Designing a minibinder against an SRPBCC domain protein

The site on this SRPBCC domain-containing protein from Sphingobacteriaceae mixes aromatic and aliphatic side chains with polar and charged ones, spread over helices, strands and loops. A 64-residue binder has to cover the oily patches without stranding the polar groups among them. All structures and outcomes here are computed predictions, untested by experiment.

Target sequence: MNRKKENFKTTLTLQAEEKKVYDGLTKSISEWWSEMFEGTAEQPGQTFTIRFGSQVFKTMLVEELLSGKKVVWRVIDALIDLPDLANKTEWINTHMIWDISGTANSTVLQLTHVGLNLDMECYHVCVAGWQSFLYSFEKFVTTGLGTPFRLSDTS

Starting binder: SREELIERLEKLFKEEGVSEGQYLYPIEQVRENGDTEPLAGMAVMFSEFLSDEIKAVIEEIINN

Backbone model:
């Protein structure tokens, strides 16, 4: 029963500096999540939008930044217009908490997506999405080259 | 032959211009762990960008 209420949470151990990880969440979002990026995410009160074509977008408000340690985004607008979803706006008013800490050999990054739980119709597809783009994030911070969403692959 | 289906799927992704980053993790999870959930989620989330042939091969992998 309590599992249905548990927020999605995942932890990455990254062979990268804390600054690179923090910059990935503030300066370089388009390098790992989606190249369809607009806005800014470098100061509290700023907003940014990521898109996956014309039918999926998410707009985040930057609620909190502690340099090198914490990033908090609140979803203020969203559309996940998939044919199998009756509710296409479930991300609205959820928020993501990114906690960054260092160890002797690596940076630990924890994502908690508050409001993304098993009661949400989109849970499984969104968790799969997080898994894929956090893999992209790891590639970006460790190698300099992520695998964000692109409308076309020109490589 | 799940591996034959995966190889066909990779060829289709490349021919249709789907970036390696969108399918690399999902395919790795099927090969390494037998876990088809990332591939299924990718297919649903990006359905409008995937051809019917790609979707059919993904469905075959998921059901086998």
């Amino acid at each position: 029963m309590n599992r249905k209420k548990e927020n999605f949470k995942t932890t990455l151990t990254l062979q990268a500096e804390e600054k690179k990880v923090y910059d990935g969440l503030t300066k370089s979002i388009s390098e790992w999540w989606s190249e369809m990026f607009e806005g800014t995410a470098e100061q509290p009160g700023q907003t940014f939008t990521i898109r996956f074509g014309s039918q999926v977008f998410k707009t985040m408000l930057v609620e909190e930044l502690l340099s090198g340690k914490k990033v908090v985004w609140r979803v203020i607008d969203a559309l996940i217009d998939l044919p199998d979803l009756a509710n296409k706006t479930e991300w609205i008013n959820t928020h993501m908490i990114w906690d960054i800490s260092g160890t002797a050999n690596s940076t630990v990054l924890q994502l908690t997506h508050v409001g993304l739980n098993l009661d949400m119709e989109c849970y499984h597809v969104c968790v799969a999405g997080w898994q894929s783009f956090l893999y992209s994030f790891e590639k970006f911070v460790t190698t300099g080259l992520g695998t964000p969403f692109r409308l076309s692959d020109t490589s | 032959s799940r591996e034959e289906l995966i190889e066909r799927l990779e060829k289709l992704f490349k021919e249709e211009g789907v970036s390696e980053g969108q399918y690399l993790y999902p395919i790795e999870q099927v090969r390494e762990n037998g876990d088809t959930e990332p591939l299924a989620g990718m297919a649903v989330m990006f359905s409008e960008f995937l051809s019917d042939e790609i979707k059919a091969v993904i469905e075959e992998i998921i059901n086998n």

Each mutant is built on the best design so far, called the incumbent, and compared with it.

1. Y25T is computed to be negative for binding relative to the starting design. In binder helix 2, Y25 lies across target Q131, S132 and Y135, whereas the threonine mutant yields no reliable pose. A short, branched side chain probably cannot span this stretch of target helix.

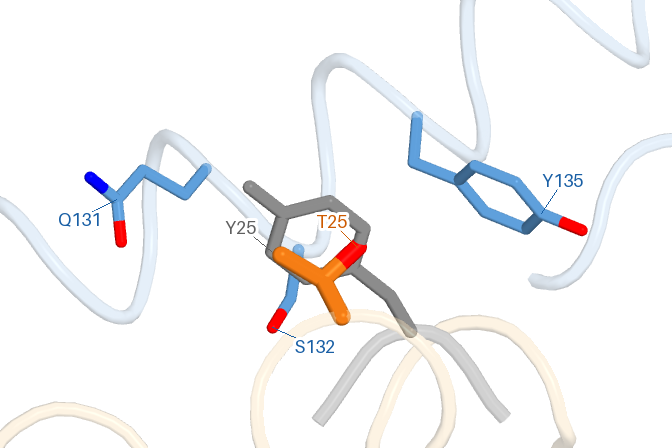
Y25T beside target Q131, S132 and Y135, with the old side chain gray, the new one orange and target residues blue. In every panel, a dashed line is a polar contact in that particular model; the text counts only contacts that most of the models share.

2. The next mutant, G41E with F49L, is predicted to help binding greatly, and it becomes the incumbent. In helix 3, G41 only grazes target V125 and A128, while glutamate rests against both and H124, plausibly filling a gap. L49 keeps target F149 but gives up the phenylalanine's contacts with F52, G53 and L151. Binder L24 also gains target T147. Neither substitution can be credited separately.

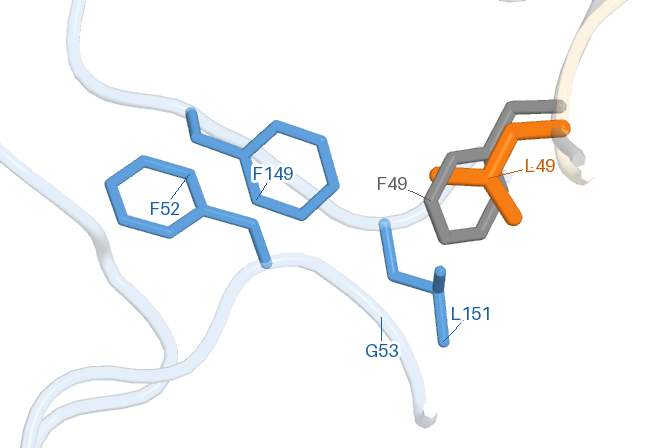
F49L with target F52, G53, F149 and L151.

3. If F46M and E48M are tested together, they should come out far behind the incumbent. F46 in helix 3 nestles against target F52 and F149, but methionine finds no lasting partner. M48 retains target Q55 and adds P83, while binder S19, E20 and E41 each lose a contact. Lost aromatic packing is a likely cause, though the pair is not separated.

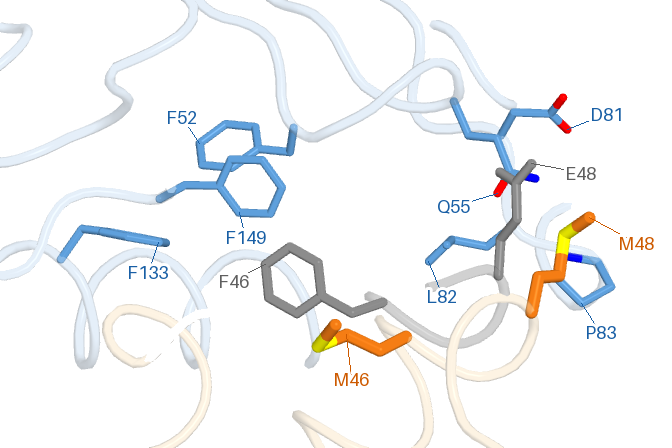
E48M and F46M near target F52, Q55, P83, F133 and F149.

4. E28D with P38A is computed to be flat for binding, so the incumbent stays. In helix 2, aspartate preserves the hydrogen bond to target Y135 but loses the glutamate's packing there. Position 38 in helix 3 remains marginal, brushing target A128 instead of Q131.

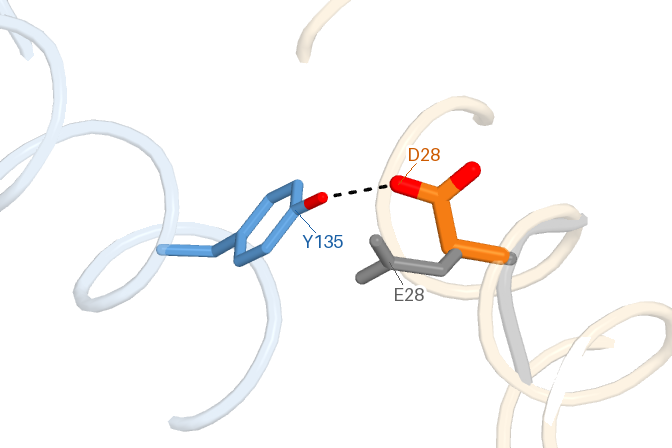
E28D beside target Y135.

5. Consider Y25H with L49V, a pair predicted to hurt binding severely. H25 holds target Q131 but loses S132 and Y135. V49 still meets target F149 and adds L151, while binder S19 loses its hold on target R150. Together with Y25T, this suggests that position 25 needs the reach of tyrosine, although valine may share the blame.

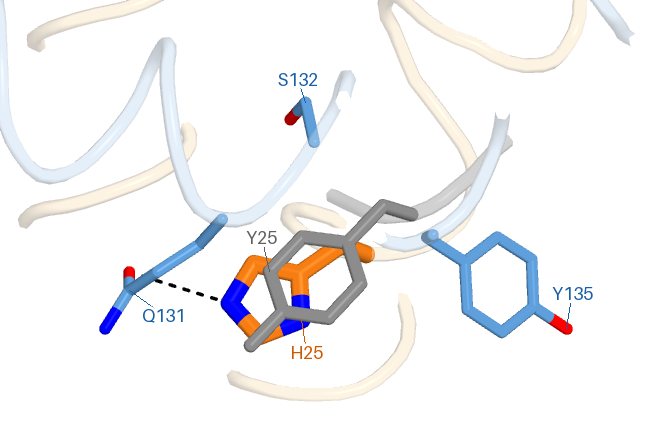
Y25H with target Q131, S132 and Y135.

6. E28D with L49I should fall behind the incumbent if tested. D28 again keeps only its hydrogen bond to target Y135, I49 touches target F149 as leucine does, and binder L24 moves from target T147 to Y135. Because E28D belonged to a neutral pair earlier, suspicion falls on isoleucine, whose beta branch suits a helix less well.

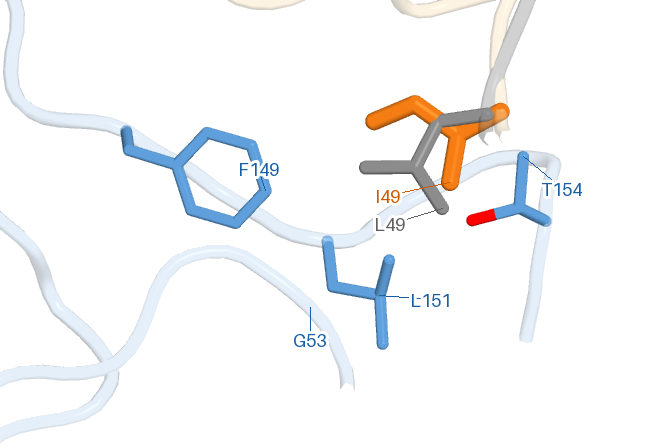
L49I near target G53, F149, L151 and T154.

7. Computed against the incumbent, S19N is positive for binding and is carried forward. In the loop before helix 2, asparagine stays against target R150 but loses the serine's hydrogen bond to that residue's backbone. Elsewhere, binder Q22 gains a backbone hydrogen bond with target S132 and a contact with F133, and binder L24 adds target Y135. Binder E20 and M45 release target T147 and I80, respectively. The benefit may come from a better seating of helix 2.

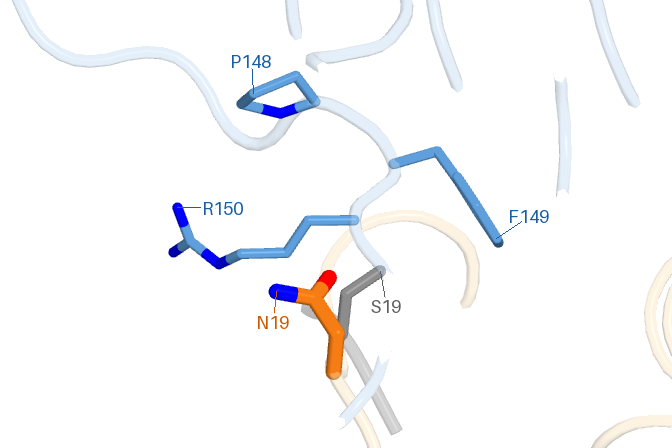
S19N beside target P148, F149 and R150.

8. E48D is predicted to leave binding essentially unchanged, and it is not kept. Glutamate in helix 3 leans on target Q55, which the shorter aspartate scarcely reaches. That contact appears to contribute little.

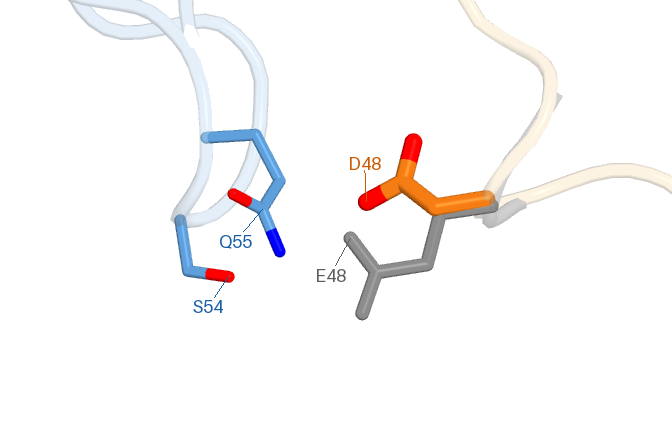
E48D with target S54 and Q55.

9. A test of Q22H with F46H should place it far behind the incumbent. H22 in helix 2 meets target F149 but loses the links to S132 and F133. H46 makes no stable contact where phenylalanine engaged target F52 and F149. The pose shifts, and binder E20 forms a salt bridge with target R150 while E41 leaves H124 and V125. Histidine may be too polar for the aromatic patch, but either substitution could be responsible.

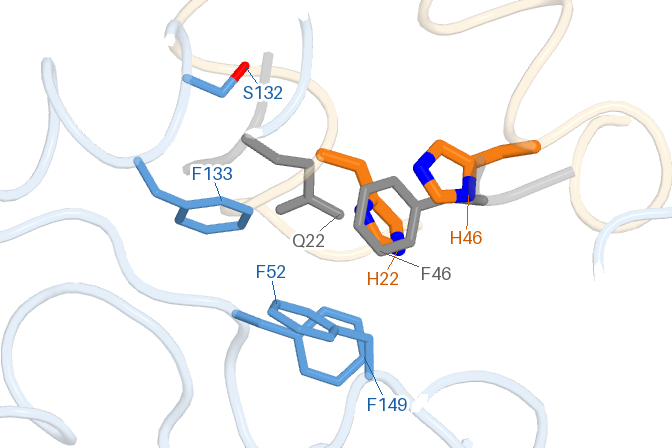
Q22H and F46H among target F52, S132, F133 and F149.

10. The computed effect of E28L on binding is flat, and glutamate stays. Both side chains rest against target Y135, so a charge seems unnecessary at this position.

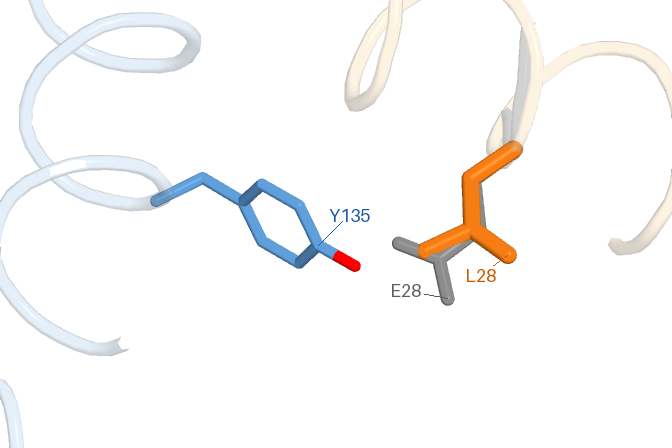
E28L beside target Y135.

11. Turning to N19L, the prediction is a large loss of binding. Leucine contacts target F149 instead of R150. Binder Q22 loses its hydrogen bond to target S132 and L24 loses Y135 and T147, although binder M45 gains target I80 and L82. The oily side chain may draw the loop toward the aromatic ring and unseat helix 2.

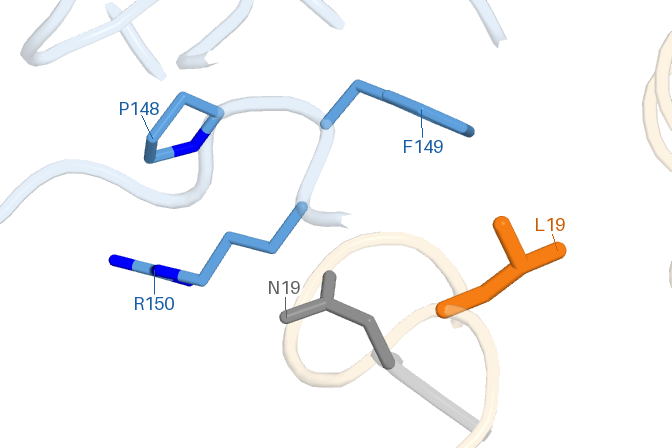
N19L near target P148, F149 and R150.

12. V18N with L24Y is expected to trail the incumbent. Loop position 18 has no persistent target contact with either side chain, and Y24 in helix 2 touches target Y135 and T147 just as leucine does. Binder N19 adds target F149, and M45 regains I80. These contacts do not explain the decline.

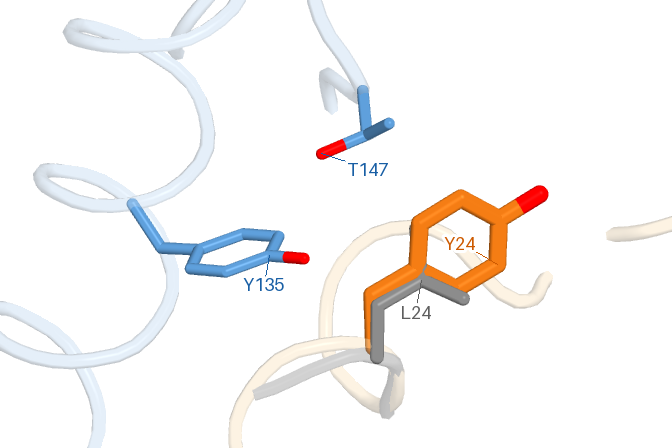
L24Y with target Y135 and T147.

13. E41K with E48D computes as flat for binding, leaving the incumbent in place. Lysine covers target H124, V125 and A128 as glutamate does, and D48 again only brushes target Q55. Since E48D alone is neutral, charge reversal at position 41 appears tolerated, which suggests that side-chain length matters more there.

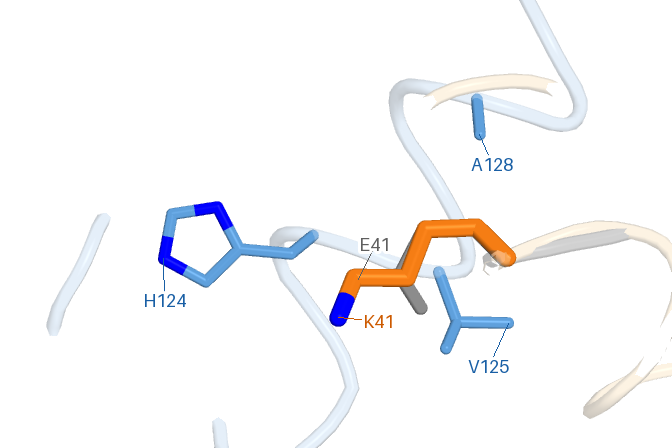
E41K against target H124, V125 and A128.

14. Next is N19D with V44E, predicted to weaken binding sharply. D19 keeps the contact with target R150 and adds a salt bridge to it. In helix 3, V44 only skims target L82, but E44 brings a negative charge close to target D84. Repulsion may outweigh the new ion pair, though aspartate at position 19 could itself be unfavorable.

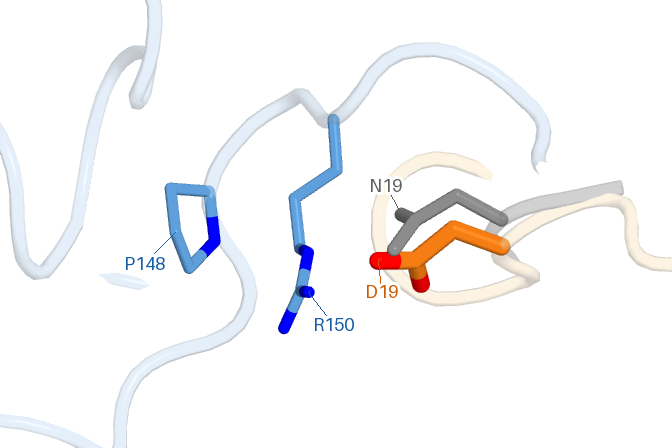
N19D beside target P148 and R150.

15. If tested, Q22W with E37Y should finish well behind the incumbent, by a large margin. W22 trades the links to target S132 and F133 for packing against F149 and a hydrogen bond to the R150 backbone. In helix 3, Y37 packs and hydrogen-bonds with target H124, which glutamate hardly reached. However, binder L24 loses target T147, and M42 loses A128 and G129. The added bulk may lift the helices off their existing contacts.

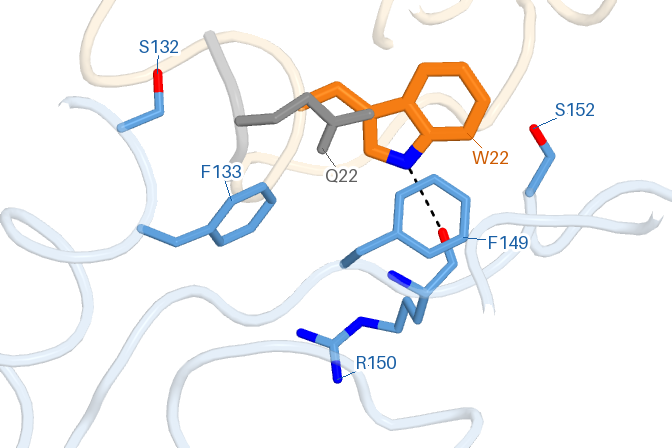
Q22W among target S132, F133, F149, R150 and S152.

16. E20P with M45L is computed to be positive for binding and becomes the incumbent. Loop position 20 has no consistent target contact before or after, and L45 in helix 3 meets target V125 as methionine does. The contacts do not account for the gain. Proline may stiffen the loop and leucine may pack with less flexibility, but neither is tested alone.

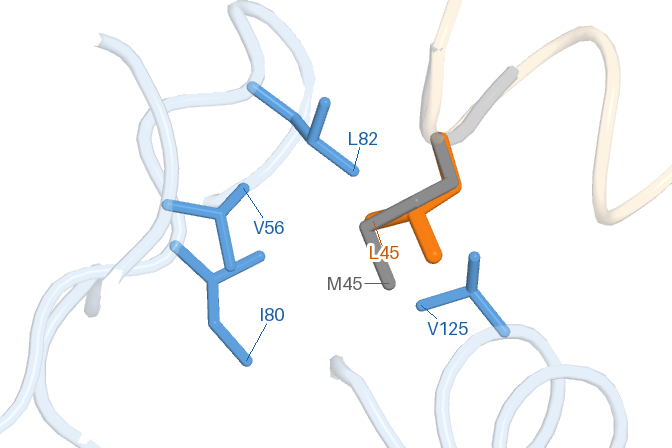
M45L near target V56, I80, L82 and V125.

This last mutant is the best overall. It carries S19N, E20P, G41E, M45L and F49L, has a confidently modelled interface, and is predicted to bind far better than the starting design.

Final binder: SREELIERLEKLFKEEGVNPGQYLYPIEQVRENGDTEPLAEMAVLFSELLSDEIKAVIEEIINN

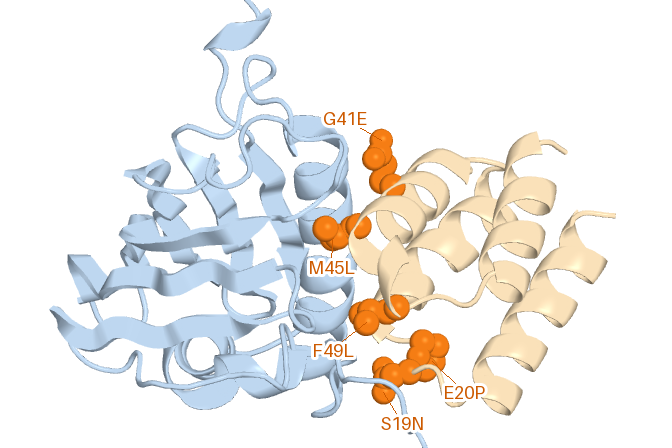
The final complex, with the target pale blue, the binder pale orange and side chains that differ from the start as orange spheres.

The predictions favor a binder anchored by aromatic side chains: Y25 across target Q131, S132 and Y135, and F46 against target F52, F133 and F149. Binder Q22 and L24 seat helix 2 on target S132, F133, Y135 and T147. The preceding loop does best with neutral, polar asparagine at 19 beside target R150 and proline at 20, while G17 bonds to the backbone of target D153. Helix 3 favors a long side chain of either charge at 41 over target H124, V125 and A128, with M42 on target A128 and G129, L45 on V125 and L49 on F149. Binder positions 28 and 48 are more permissive.

The predictions disfavor threonine at 25 and leucine at 19. On the weaker evidence of paired substitutions, they also argue against histidine at 25, replacing F46, rings at 22, beta branching at 49 and an acid at 44 near target D84.